Nanobody design against hemolysin expression modulating protein

The binder covers a mostly helical face of hemolysin expression modulating protein, from Gammaproteobacteria, along with the end of the target chain. This surface mixes acidic, basic and hydrophobic side chains.

Target sequence: MKFIESIKDKENLQKKYLMRFRRCSSLDTLEKVFDSLRDKLSGKELDAMMSASDHRRAEITHNTLWDKVPASAWRNVK

Starting nanobody (VHH): QVQLVESGGGLVQAGGSLRLACIASGRTFGLDAMAWFRQAPGKEREFVAAIRILRPYPYYGESVKGRFTISRDNAKNTVYLQMNRLKPEDTAVYFCAALDLRGSSSIRSDNAEFWGQGTQVTVSS

Predicted starting complex, target first:
């Protein structure tokens, strides 16, 4: 039996939440979605969501989409 | 140019408690997290705990989960490590570090940009 979903659990969870956050075009909207998810999630899923939210904050701040946020971009992200 | 100063180390009996503090000063933009690492003689530096600055979320090493608590004073650039139920194995120099967790899949000492001087914690049996 293949467990495709278990192979890259965190990467898949992070991509899932990034795509959800990509529906947000402003930091204000993103923070509302983030707050709601933070209250519902725990463990690995919460950690993945936290990482995805930071990724999307960087994208909104810089008005750019990235597969991987450049190290220098984090300087401007709150 | 972030400066980190640790305090609160000392000698304590097994089963006892200590509270470490790390005060950050200087330019803090770009920091994502403050962390505690420890190093016992002859051993590699070990991750203990970290907390994210703007959206506080704690992380713990497996050997300290349930015994140690990391927290942040929102009014000050200070992070605390409450250490309970201390064991002789917790004896080490404890270092405060500043790092960015937002580009990394794991918390490692080579990701730390700034380090404190360390504070000694000694747990007697």

Residues are numbered sequentially along each chain, not by an antibody scheme. At the outset, the binder's CDR2 lies across target E31, F34, L46, M50, D54, R57 and K78, while CDR3 reaches target D54, W74 and V77. All structures and binding changes here are computed predictions, not experimental observations. Each mutant is built on and compared with the current lead, initially the starting nanobody.

Mutant 1. R55→H changes a CDR2 arginine that forms a salt bridge with target E31, hydrogen-bonds to the backbone of target K78, and rests against target F34 and the like-charged R57. With this mutation, predicted binding weakens. No reliable pose emerges. Histidine is shorter and mostly neutral, so it probably cannot span both polar partners.

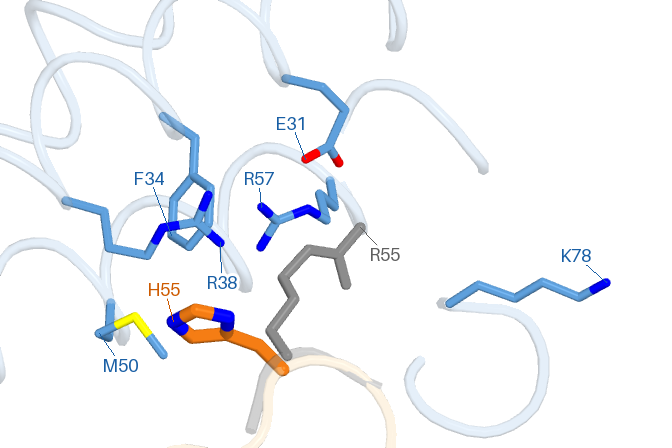
R55→H, overlaid on the earlier pose near target E31, F34, R57 and K78, with the old side chain gray, the new one orange and target residues blue. These views use one predicted model apiece and draw its polar contacts as dashes; the text follows the consensus of the predictions, so the two can differ.

Mutant 2. R102→F replaces a CDR3 arginine that lies against target D54 and W74 and hydrogen-bonds to the backbone of target W74 and V77. The computed affinity for the target falls, and the binder's placement becomes uncertain. A phenyl ring offers no hydrogen bonds in place of arginine's, which may explain the loss.

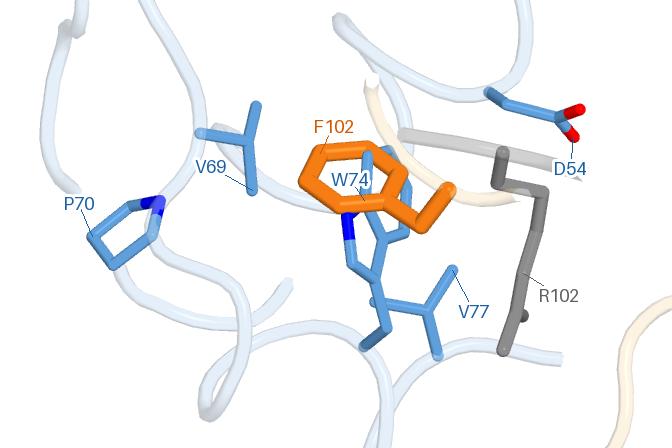
R102→F, overlaid on the earlier pose near target D54, W74 and V77.

Mutant 3. R52→W alters the CDR2 arginine that forms a salt bridge with target D54. The mutation yields a looser binder in the prediction, with no dependable pose. Tryptophan removes the positive charge and adds a rigid ring, and either could be costly beside a carboxylate.

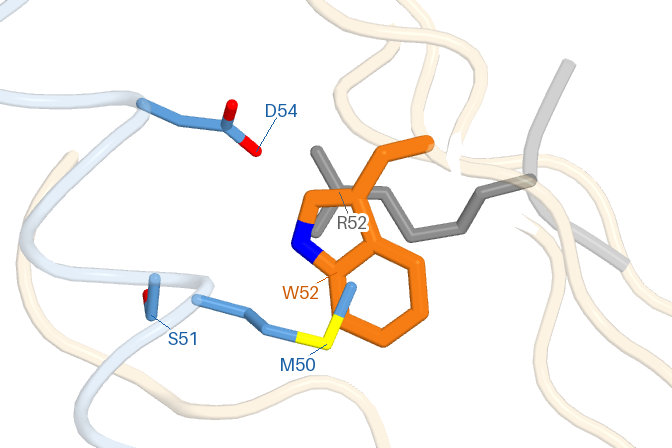
R52→W, shown with target M50, S51 and D54.

Mutant 4. R52→Q puts a neutral amide in place of the same partner of target D54. Modelled binding weakens, and the complex is again poorly defined. Glutamine is slender and can hydrogen-bond, so the result suggests that polarity alone cannot replace arginine's charge and reach.

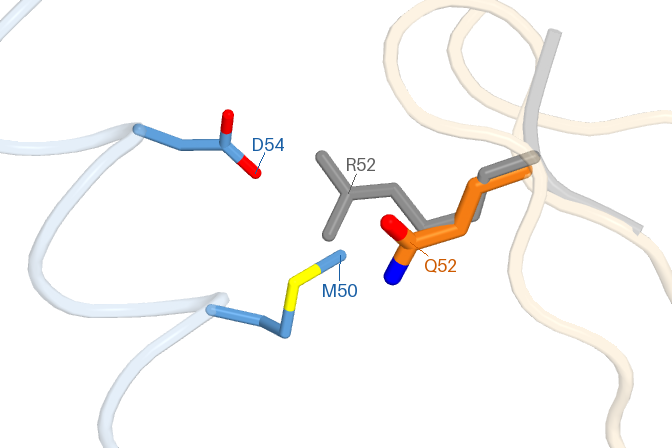
R52→Q, overlaid on the earlier pose near target M50 and D54.

Mutant 5. F29→E changes a CDR1 phenylalanine that only grazes target R75. The predicted affinity rises, and this mutant becomes the current lead. Binder E29 makes no consistent contact with the target, so the contacts do not explain the gain. A loose attraction to the basic end of the target chain is one possibility.

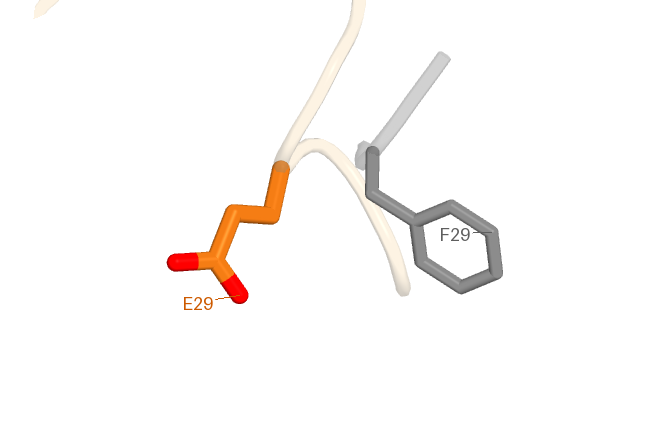
F29→E, with the old binder overlaid on the new pose and no target residue close enough to draw.

Mutant 6. Y59→R replaces a CDR2 tyrosine in marginal contact with target D47. The result is a looser predicted binder. The new arginine does form a salt bridge with D47 and leans on target M50, but the pose shifts. Binder Y57 trades target L46 for F34 and R38, binder G103 gains a backbone hydrogen bond to target S51, and binder R55 loses target F34. The rearrangement seems to cost more than the new bonds return.

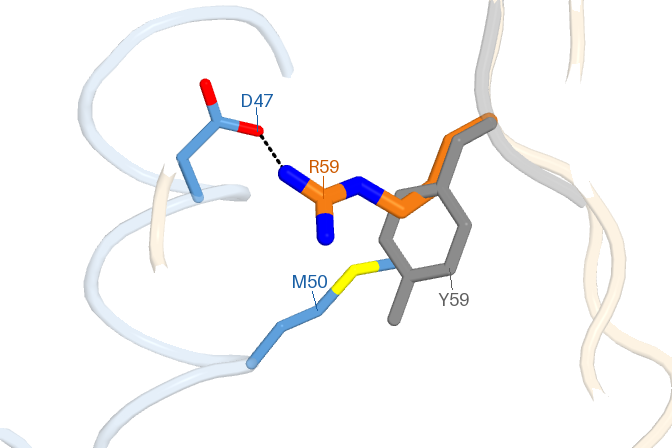
Y59→R beside target D47 and M50, with the old binder overlaid on the new pose.

Mutant 7. G103→H adds a side chain to a CDR3 glycine that just brushes target W74. Predicted binding weakens sharply, and no trustworthy pose is found. The ring may crowd the interface, or the loop may need backbone angles that glycine adopts most easily.

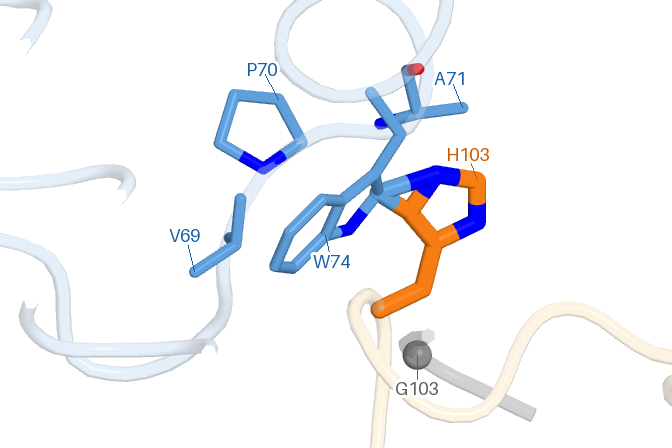
G103→H, shown with target V69, P70, A71 and W74.

Mutant 8. D32→N neutralizes a CDR1 aspartate that has no stable target contact in the current lead, though it sat near target D54 in the starting design. The computed affinity rises, and the mutation is carried forward alongside F29→E. Binder N32 makes no stable contact either, but binder R52 now also rests on target M50. Removing a negative charge near D54 plausibly eases repulsion.

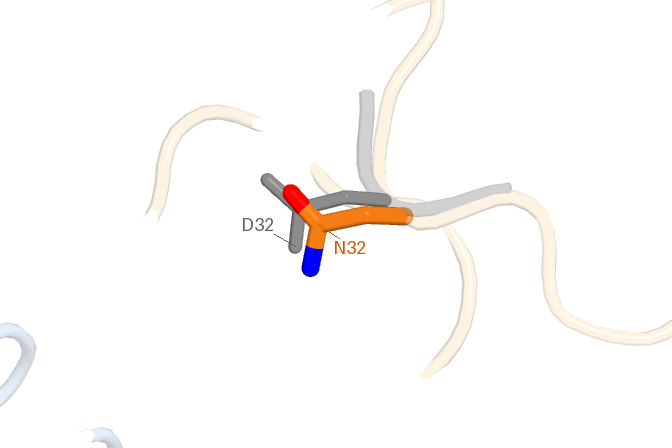
D32→N, with no target residue close enough to draw.

Mutant 9. R55→Y returns to the arginine that links target E31 with the K78 backbone while lying against target F34 and R57. The mutation yields a far looser binder in the model, without a settled pose. Tyrosine might be expected to suit F34 and relieve repulsion from R57, but like histidine it gives up the salt bridge, which appears to matter more.

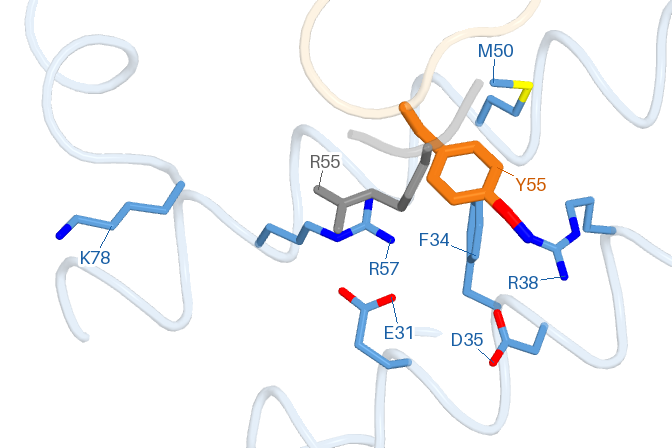
R55→Y, shown with target E31, F34, R57 and K78.

Mutant 10. G103→W places the largest side chain at the glycine that skims target W74. Modelled binding weakens. The new ring does pack against W74, and binder Y59 gains a hydrogen bond to target D47, so the contacts do not account for the loss. Since the larger tryptophan finds a pose where histidine does not, lost glycine flexibility is a likelier shared cause than crowding alone.

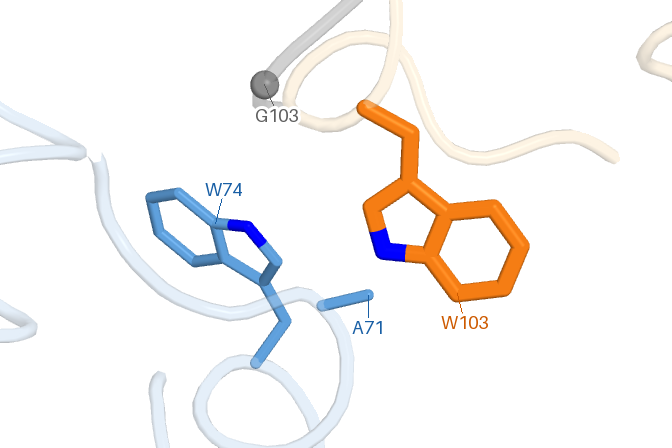
G103→W, shown with target A71 and W74.

Mutant 11. R52→L replaces the arginine that now both touches target M50 and pairs with target D54. The predicted affinity falls steeply, and the binder has no clear placement. Leucine could suit methionine but offers nothing to aspartate, which points to the polar interaction as the main contribution.

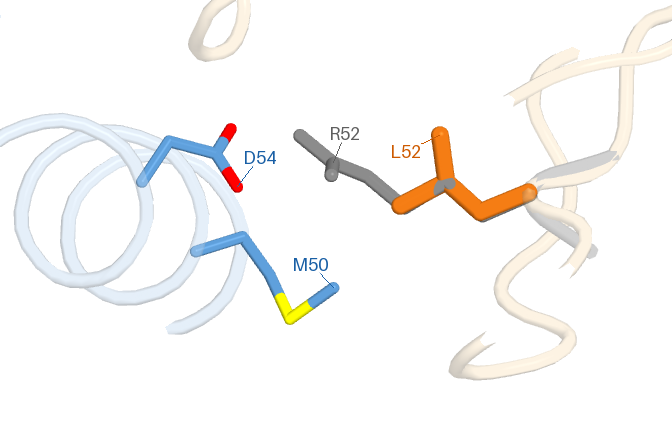
R52→L, overlaid on the earlier pose near target M50 and D54.

Mutant 12. Y57→V shrinks a CDR2 tyrosine that sits on target L46 and M50. The mutation yields a binder predicted to be about equivalent to the current lead, and it is not kept. Valine retains both contacts and also touches target R38. This hydrophobic patch apparently does not require an aromatic ring.

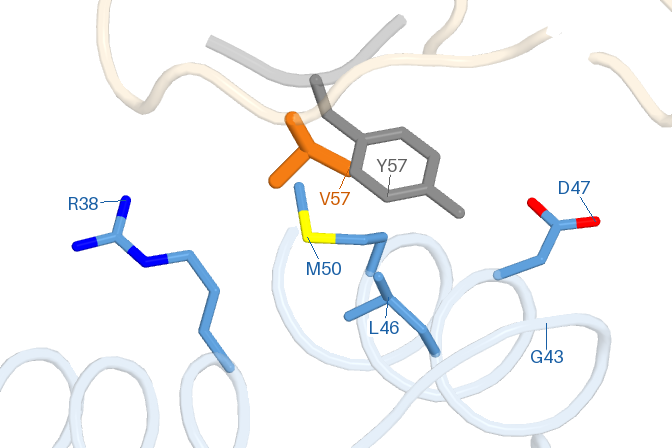
Y57→V, shown with target R38, L46 and M50.

Mutant 13. Y57→F removes only the hydroxyl from the same ring over target L46 and M50. Computed binding holds roughly steady, and the lead keeps its tyrosine. Phenylalanine preserves both contacts, while binder Y59 picks up a hydrogen bond to target D47. The hydroxyl seems dispensable, consistent with a role in nonpolar packing.

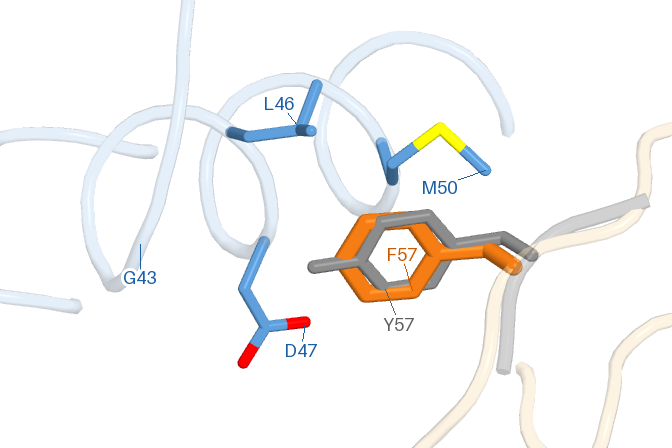
Y57→F, shown with target L46, D47 and M50.

Mutant 14. L54→H changes a CDR2 leucine that lies against target K78. The predicted affinity falls a long way, and no convincing pose remains. Leucine probably packs on the hydrocarbon part of the lysine, a job that a flat, polar ring would do poorly.

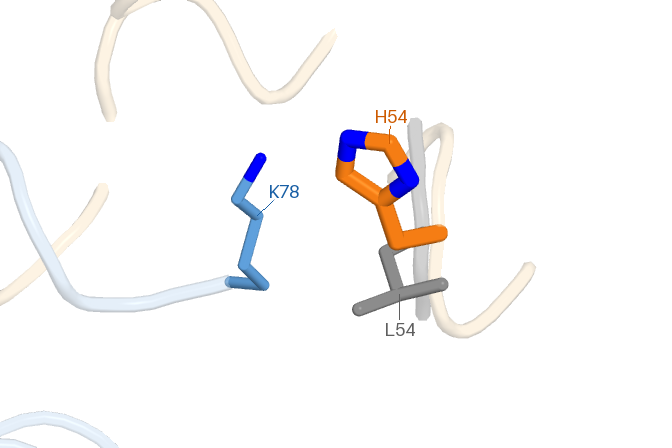
L54→H, shown with target K78.

Mutant 15. R102→E reverses the charge of the CDR3 arginine that rests on target D54 and W74 and bonds to the backbone of target W74 and V77. The mutation yields a far tighter predicted binder and joins F29→E and D32→N in the current lead. The pose shifts, with binder E102 hydrogen-bonding to target H55 and packing against H55, K68 and V69. Binder N32 now meets target W74, binder R52 meets target S51, and binder L54 meets target D54. Unlike phenylalanine, glutamate replaces the lost hydrogen bonds with one at a new site, where nearby K68 probably favors an acid. The improved fit of the other loops may supply part of the gain.

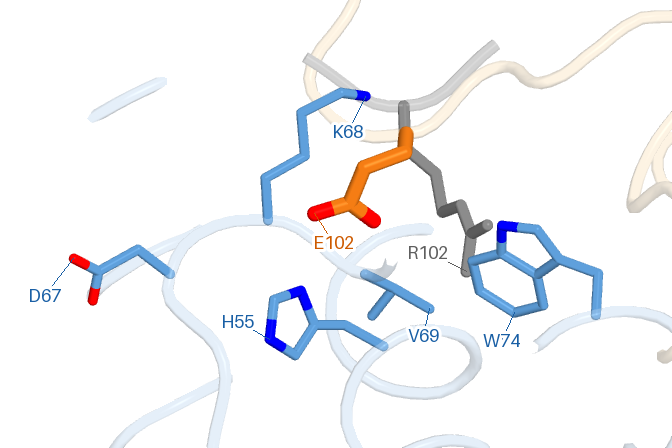
R102→E near target H55, K68, V69 and W74, with the old binder overlaid on the new pose.

Mutant 16. E29→F restores the original CDR1 residue where glutamate, in the shifted pose, lies against target R75. The modelled affinity stays about where it was, and E29 is retained. Binder F29 makes a backbone-to-backbone hydrogen bond with R75, and binder D100 gains a salt bridge to target K68. These may offset what is lost, or glutamate's earlier advantage may depend on the earlier pose.

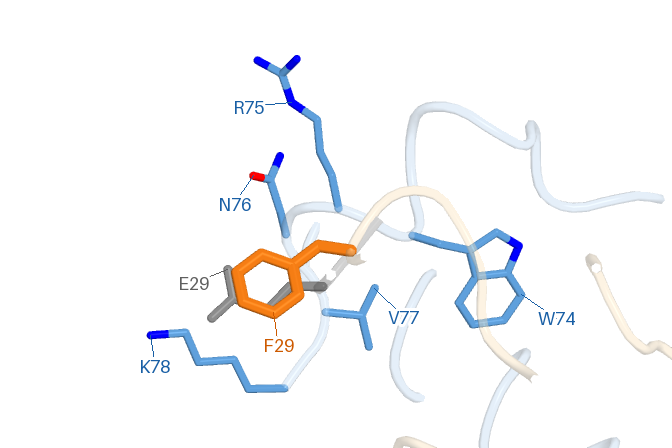
E29→F, shown with target W74, R75 and N76.

Mutant 17. R52→K keeps the positive charge of the arginine that touches target S51 and forms the salt bridge with target D54. It yields a far looser binder in the prediction, with no well-defined pose. Charge alone is therefore unlikely to be enough. Taken with tryptophan, glutamine and leucine, this suggests a need for arginine's length and its flat guanidinium group, which can engage both carboxylate oxygens.

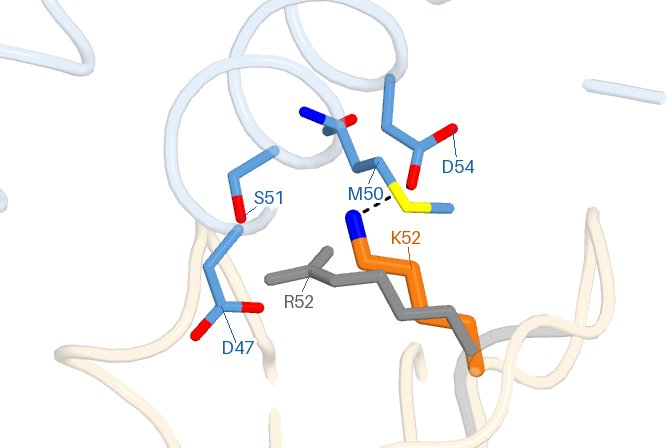
R52→K, shown with target M50, S51 and D54.

The best design overall is mutant 15, carrying F29→E, D32→N and R102→E. It is predicted to bind far better than the starting nanobody, and its modelled interface is confident.

Final sequence: QVQLVESGGGLVQAGGSLRLACIASGRTEGLNAMAWFRQAPGKEREFVAAIRILRPYPYYGESVKGRFTISRDNAKNTVYLQMNRLKPEDTAVYFCAALDLEGSSSIRSDNAEFWGQGTQVTVSS

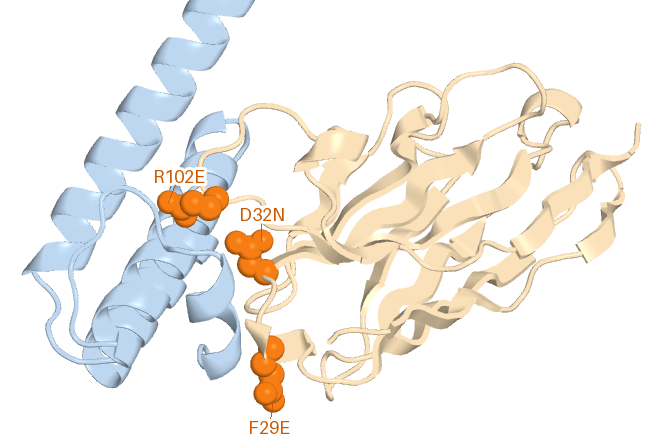
The final complex, with the target pale blue, the binder pale orange and the side chains that differ from the start as orange spheres.

Against this target, the predictions favor two CDR2 arginines: binder R52 paired with target D54, and binder R55 reaching target E31 and the K78 backbone. Every replacement tried at either position lowers predicted binding, including lysine at 52. Between them, binder position 54 favors leucine over histidine and ends up packed against target D54, W74, V77 and K78. Binder position 57 accepts tyrosine, phenylalanine or valine over target L46 and M50, while binder Y59 hydrogen-bonds to target D47.

In CDR3, the predictions favor glutamate at 102, facing target H55, K68 and V69, with binder D100 hydrogen-bonding to target W74. In CDR1, they favor neutral asparagine over aspartate at 32, while 29 takes glutamate or phenylalanine about equally in the final pose.

They argue against phenylalanine at binder 102, arginine at 59 and ring side chains in place of G103, even where these add contacts. The comparisons at 54, 55, 57, 59 and 103 all predate the shift caused by R102→E, so they are less certain for the final pose.